# Reshaping a helical minibinder against Clostridial Prp

A tyrosine on a loop marks one end of the binding site on Prp, a ribosomal processing cysteine protease from Clostridia. From there, a largely hydrophobic helical surface runs toward a histidine and a glutamate.

Target sequence: MVRVEIFEDDAGRIAAFQVEGHAGFGESGEDLVCAAVSVLTQTAVLGLEHHLDASPEVEVDKGRLRCTLPVLTVKNAERAEVILRTMYLGLMAIAENYDQYIQVKMRRWTGC

Starting binder, 74 residues: GTRRRVRETVREAVRVARRGAPRANERTQREFRRLLRFVEENIDDDDFDIETALAILAKLAVFLIQLLRELKRR

Predicted complex (target, then binder):
């Protein structure tokens, strides 16, 4: 199962996300879900790196990706929210018919 | 760095898509072959820039989401 956690701050904007759990010899359906999630989340990370003046903090381990926004200007925070909310909608589109392979959860961002 | 991370993601997604695409209808398989040619023409290019990377990733995302939806109906 792929687990996606999306962390919202007090303003309701996405401040961070984490993806884990797709490391293994899965069946064909699970492999496709992992691939789609990986491509979608890397698109978002690359978009953040390209469009923001301050790069996100990105950690990649075996079967885990974590992305955390830095402190941003108002303009960059708006750009980041558009990019990350679009990523979220894409993840929900995947989960719509594949909820046994992917779980997307919203969490409160505690700041640390 | 970033170029390596993107290449690794794309190559893995292509490997997985090659296994899944034959299960799809003929139109979807033709779309995959067009997508694969685009990826192969660009992934090893010395001029592999961020805009090309985004285009590849976006095309892969759209294709994989379409494939997942098609396979769910079966």
């Amino acid at each position: 199962m792929v687990r996606v956690e999306i962390f919202e701050d007090d303003a309701g904007r996405i401040a961070a996300f984490q993806v884990e759990g797709h490391a293994g010899f899965g069946e064909s359906g699970e492999d496709l879900v992992c691939a789609a999630v990986s491509v979608l989340t890397q698109t978002a990370v690359l978009g953040l790196e390209h469009h923001l003046d301050a790069s996100p903090e990105v950690e990649v381990d075996k079967g885990r990706l974590r992305c955390t926004l830095p402190v941003l200007t108002v303009k960059n925070a708006e750009r980041a929210e558009v990019i990350l909310r679009t990523m979220y909608l894409g993840l929900m589109a995947i989960a719509e018919n594949y909820d046994q392979y992917i779980q997307v959860k919203m969490r409160r961002w505690t700041g640390c | 760095g970033t170029r390596r991370r993107v290449r690794e993601t794309v190559r893995e997604a292509v490997r997985v898509a090659r296994r899944g695409a034959p299960r799809a209808n003929e139109r979807t398989q033709r779309e995959f072959r067009r997508l694969l040619r685009f990826v192969e023409e660009n992934i090893d290019d010395d001029d592999f820039d961020i805009e090309t990377a985004l285009a590849i990733l976006a095309k892969l995302a759209v294709f994989l989401i379409q494939l997942l939806r098609e396979l769910k109906r079966r």

All structures and outcomes here are computed predictions of the interface, with nothing measured.

The binder's first helix lies along target Asp31, Ala35 and Gln42, while its third runs from target His50 past Thr43 and Val39 to Tyr98. Each round changes the current lead, initially the starting binder.

## Round 1: D44G+I50P+A58I+A61G

D44G+I50P+A58I+A61G appears beneficial to predicted binding. Early in the third helix, where proline is often tolerated, binder Pro50 keeps isoleucine's contact with target His50 but leaves Leu46. Binder Phe48 takes up Leu46, Glu51 reaches His50, and Leu54 gains Thr43. Binder position 44 sits in a loop without lasting contacts, and 58 and 61 still only graze the target. The helix may seat better, though no single change can be credited. All four carry forward.

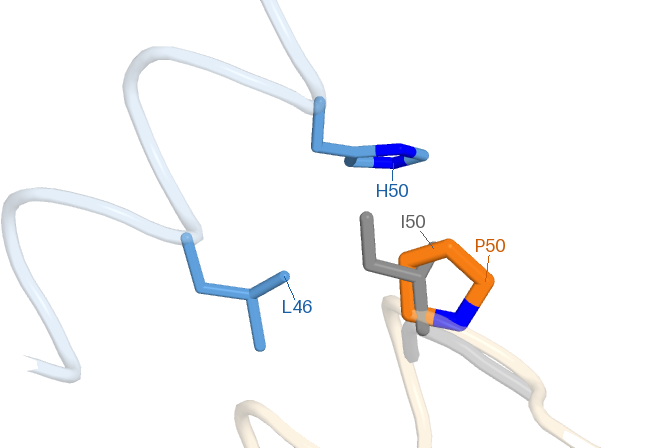
I50P beside Leu46 and His50, with the old side chain gray, the new one orange and target residues blue. Throughout, dashed lines are the polar contacts of just the one model drawn; a bond that most other predictions lack is treated as absent in the text.

## Round 2: P50L+I58V

The P50L+I58V variant's predicted affinity decreases. Binder Leu50 trades target His50 for Leu46, and the new Phe48 and Glu51 contacts disappear. Binder Val58 skims target Thr43 as isoleucine did. This partly undoes the previous rearrangement, suggesting that proline supports it.

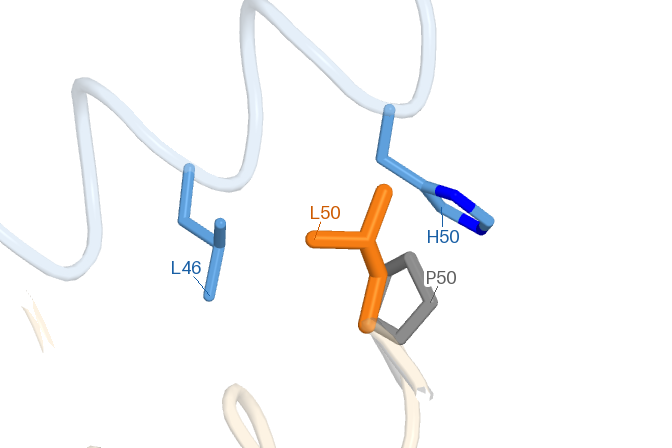
P50L beside target Leu46 and His50.

## Round 3: R5L+L57Q

According to the prediction, R5L+L57Q binds far worse than the current lead. In the first helix, binder Leu5 still touches target Gln42 but loses arginine's hydrogen bond to it and the salt bridge to Glu49. Binder Gln57 hydrogen-bonds to target Thr43 but leaves Val39, as does binder Leu60. One polar bond probably cannot repay those losses.

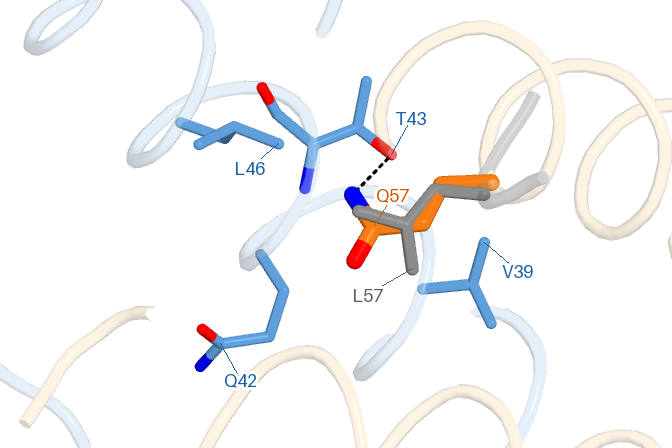
L57Q among target Val39, Gln42, Thr43 and Leu46.

## Round 4: L54I+L71S

L54I+L71S seems to hurt modelled binding badly. Binder Leu54 spans target Thr43, Leu46 and Gly47, whereas isoleucine, branched nearer the backbone, reaches only Leu46. Binder Pro50 and Glu51 also let go of target His50. Near the binder's C-terminus, Ser71 gives up a light touch on target Leu32 and Tyr98. Shape at 54 may matter as much as hydrophobicity.

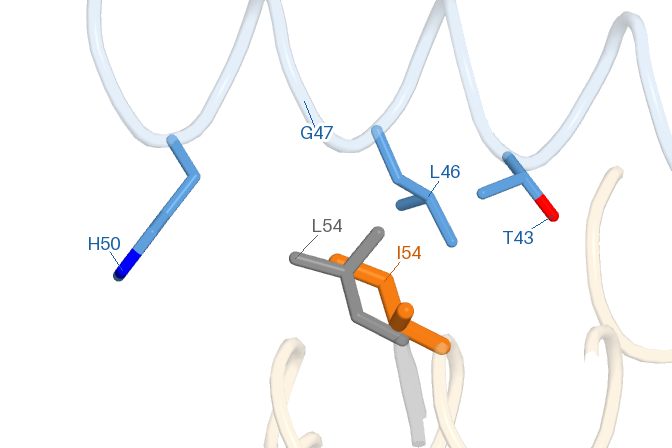
L54I against target Thr43, Leu46, Gly47 and His50.

## Round 5: T2R+T9W

T2R+T9W appears strongly detrimental in the model. Binder Arg2 replaces a hydrogen bond to target Glu49 with a salt bridge and also bonds to Ser55. Binder Thr9 fits against target Ser38, Val39 and Gln42, but tryptophan keeps only Gln42 and adds Val45. Binder Arg5 loses target Gln42 and Val16 loses Leu32, so the large ring plausibly displaces the first helix.

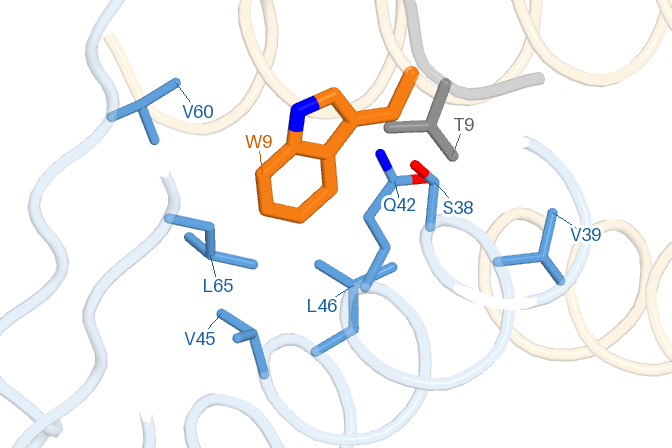
T9W near target Ser38, Val39, Gln42 and Val45.

## Round 6: R15K+F48L+E51D+L68H

The R15K+F48L+E51D+L68H variant's predicted affinity falls sharply. No reliable binding arrangement emerges, so only the old contacts are informative. Binder Arg15 has no lasting partner, Phe48 covers target Leu46, and Glu51 meets His50. Binder Leu68 nestles among target Leu32, Val33 and Tyr98, a greasy setting that may suit histidine poorly.

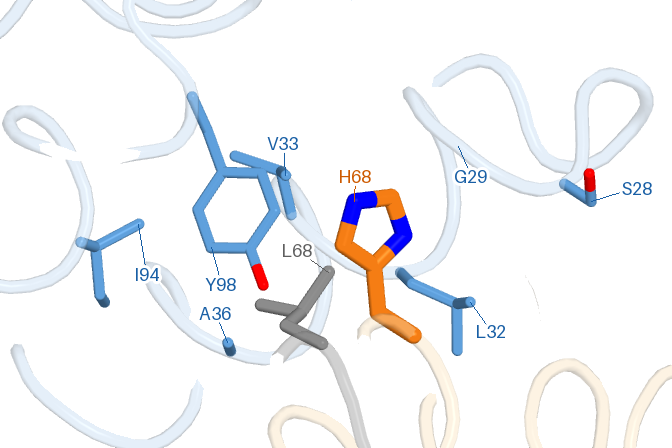
L68H near target Leu32, Val33, Ile94 and Tyr98.

## Round 7: V16E+R23Y+L67F+K72R

According to the prediction, V16E+R23Y+L67F+K72R binds about as well as the current lead, which stays. Binder Glu16 retains valine's packing on target Asp31, Leu32 and Ala35, despite bringing like charge close to Asp31. Binder Tyr23 loses a faint contact with target Ser28, Phe67 stays on Leu32, and Arg72 stays on Asn97 and Tyr98. Either these positions are tolerant or their effects cancel.

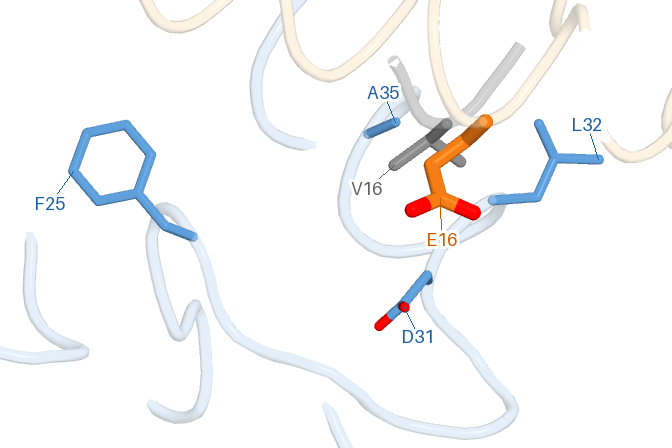
V16E beside target Asp31, Leu32 and Ala35.

## Round 8: R5L+R19I+L60F+I65V

R5L+R19I+L60F+I65V seems to hurt predicted binding severely. Binder Leu5 settles on target Val60, abandoning Gln42 and Glu49, while binder Ile19 exchanges a salt bridge with target Asp31 for packing on Glu30. Binder Phe60 and Val65 keep target Val39 and Ile94, respectively. Removing two arginines that face acidic residues is the likeliest cost.

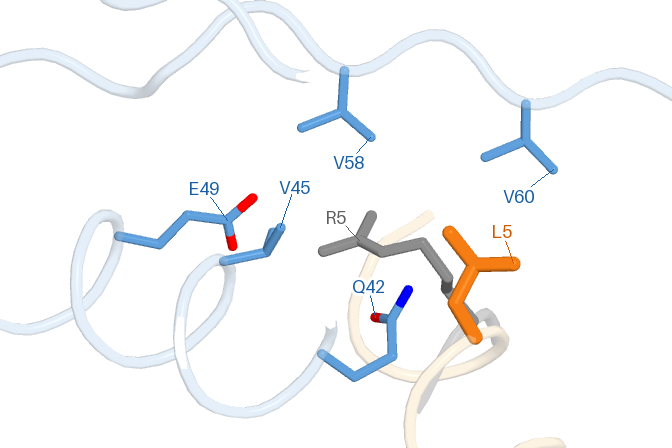
R5L near target Gln42, Glu49, Val58 and Val60.

## Round 9: E12L+L71G

E12L+L71G appears detrimental to computed binding. Binder Leu12 gains target Gly29 and Ala35, where glutamate had no lasting contact. However, binder Arg19 loses its bridge to target Asp31, and Leu57 and Leu60 both leave Val39. Binder Gly71 makes no steady contact and may weaken its helix. The added packing seems to come at the expense of the existing fit.

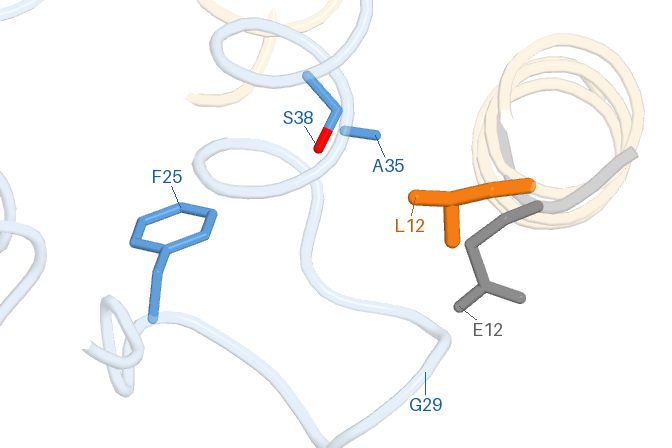
E12L near target Phe25, Gly29, Ala35 and Ser38.

## Round 10: G20A+K72A

The G20A+K72A variant's predicted affinity increases. Binder Ala20 reaches target Leu32, which glycine did not, and should favor the helix. Binder Ala72 preserves lysine's packing on target Asn97 and Tyr98 and the backbone hydrogen bond to Tyr98. Binder Leu54 gains target His50, Leu64 gains Val39 and Ile65 gains Leu40, although Arg5 leaves Gln42 and Leu57 leaves Val39. Neither change is tested alone, and both join the current lead.

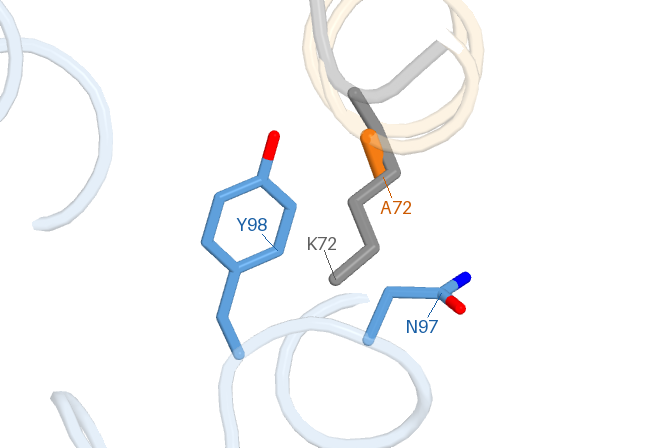
K72A beside target Asn97 and Tyr98.

## Round 11: R5Q+A53K+L71Y+A72M

According to the prediction, R5Q+A53K+L71Y+A72M binds far worse than the current lead. Binder position 5 shifts from target Val58 to Val60, and Met72 keeps only its packing on Tyr98, losing Asn97 and the backbone bond. Binder Lys53 gains target Leu46 and Tyr71 gains Phe25 and Leu32, but Glu51 and Leu54 lose His50. The third helix seems to loosen at both ends.

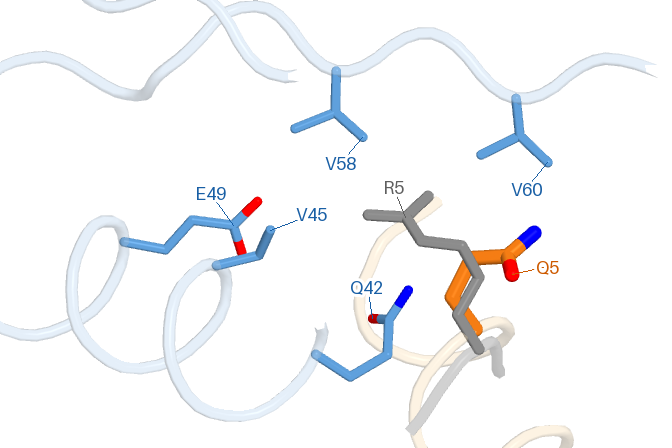
R5Q near target Gln42, Glu49, Val58 and Val60.

## Round 12: L54D+L57V+L68S+A72L

L54D+L57V+L68S+A72L seems very damaging to predicted binding, and the model cannot place the binder reliably. Aspartate puts a charge where binder Leu54 covers target Thr43, Leu46, Gly47 and His50. Serine removes most of the side chain with which binder Leu68 meets target Leu32, Ile94 and Tyr98. These losses could suffice, though the changes facing target Thr43 (L57V) and Asn97 (A72L) may contribute.

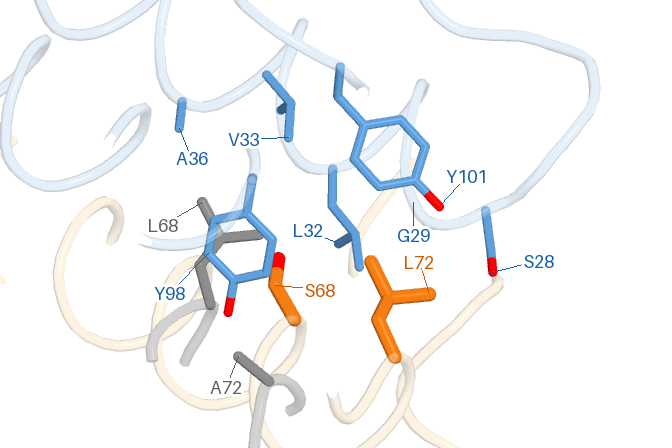
L68S+A72L near target Leu32, Val33, Ala36 and Tyr98.

## Round 13: A53I+L71R

A53I+L71R appears detrimental to modelled binding. Binder Ile53 rests on target Leu46, which alanine only brushes, and Arg71 lies against Phe25 and Leu32. Elsewhere, binder Glu51 gains a hydrogen bond to target His50, while Leu64 trades Val39 for Ala35 and Ile65 loses Leu40. These mixed contacts do not clearly explain the decline.

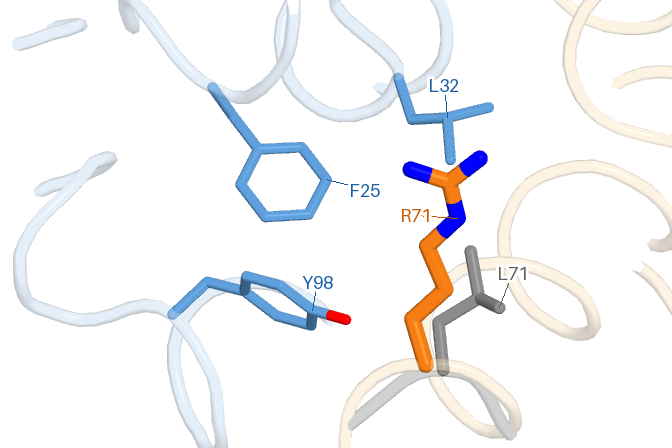
L71R near target Phe25, Leu32 and Tyr98.

## Round 14: E51I+L57D+I65A+A72L

The E51I+L57D+I65A+A72L variant's predicted affinity drops steeply, with no trustworthy complex to inspect. In the current lead, binder Glu51 meets target His50, Leu57 covers Thr43, Ile65 spans Leu40 and Ile94, and Ala72 touches Asn97 and Tyr98. Burying a charge at 57 while shrinking 65 probably undermines the helix's hydrophobic face.

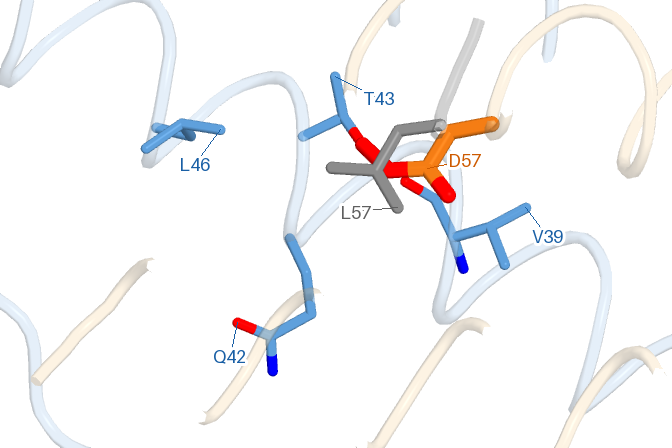
L57D among target Val39, Gln42, Thr43 and Leu46.

## Round 15: G1S+T28P

According to the prediction, G1S+T28P binds much like the current lead, and neither change is kept. Binder position 1, at the N-terminus, and 28, in the second helix, make no lasting target contact before or after. Small gains along the first helix accompany small losses along the third.

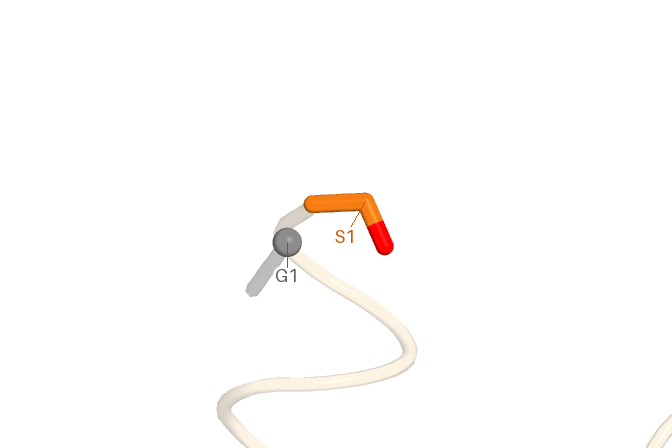
G1S, with no target residue close enough to draw.

## Round 16: L64F+A72L

L64F+A72L seems to hurt predicted binding. Binder Phe64 adds target Leu32 and Ala35 to leucine's Ala36 and Val39. Binder Leu72, like methionine earlier, keeps Tyr98 packing but loses Asn97 and the backbone bond. Farther away, binder Thr9 loses target Ser38, Glu51 loses His50 and Leu54 loses Gly47, so the extra bulk may shift the whole binder.

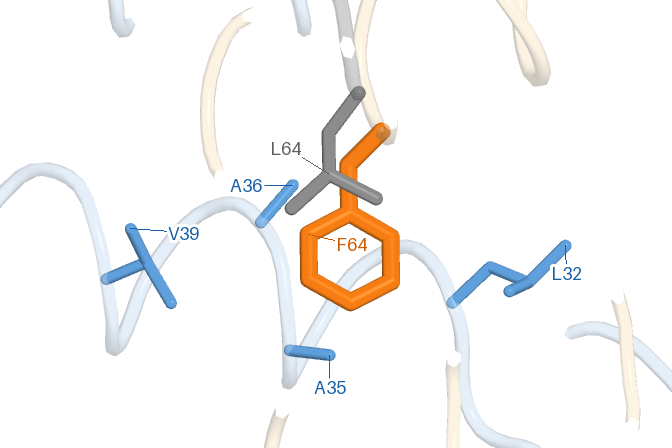
L64F against target Leu32, Ala35, Ala36 and Val39.

## The best design

The round 10 design, D44G+I50P+A58I+A61G plus G20A+K72A, is best overall. Its interface is confidently modelled, and it is predicted to bind better than the start.

Final sequence: GTRRRVRETVREAVRVARRAAPRANERTQREFRRLLRFVEENIGDDDFDPETALAILIKLGVFLIQLLRELARR

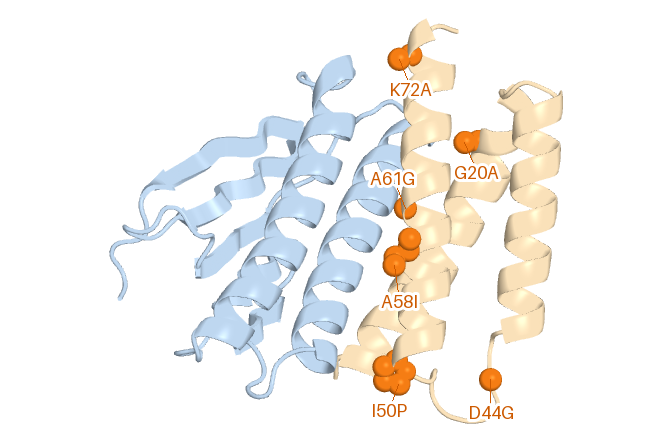
The final complex, with the target pale blue, the binder pale orange and side chains that differ from the start as orange spheres.

## What this target wants

The predictions favor an aliphatic stripe along the binder's third helix: Leu54 over target Thr43 and Leu46, Leu57 on Thr43, Leu60 and Leu64 on Val39, Ile65 on Leu40 and Ile94, and Leu68 between Leu32 and Tyr98. Binder Pro50 and Glu51 hold one end against target His50, and Ala72 holds the other against Tyr98, where arginine also looks tolerable.

On the binder's first helix, the predictions favor compact Thr9 against target Ser38 and Val39, Ala20 against Leu32, and Arg19 paired with Asp31. Binder Arg5 and Leu71 also look worth keeping, since every variant replacing either is predicted to bind worse, though the lead's contacts do not fully explain why.

The predictions argue against polar or charged residues at binder positions 54, 57 and 68, isoleucine at 54, large rings at 9 and 64, and leucine or methionine at 72. Because changes always come in groups, these individual preferences remain inferences. Across the run, preserving the fit of both helices appears more valuable than enlarging a side chain to gain a local contact.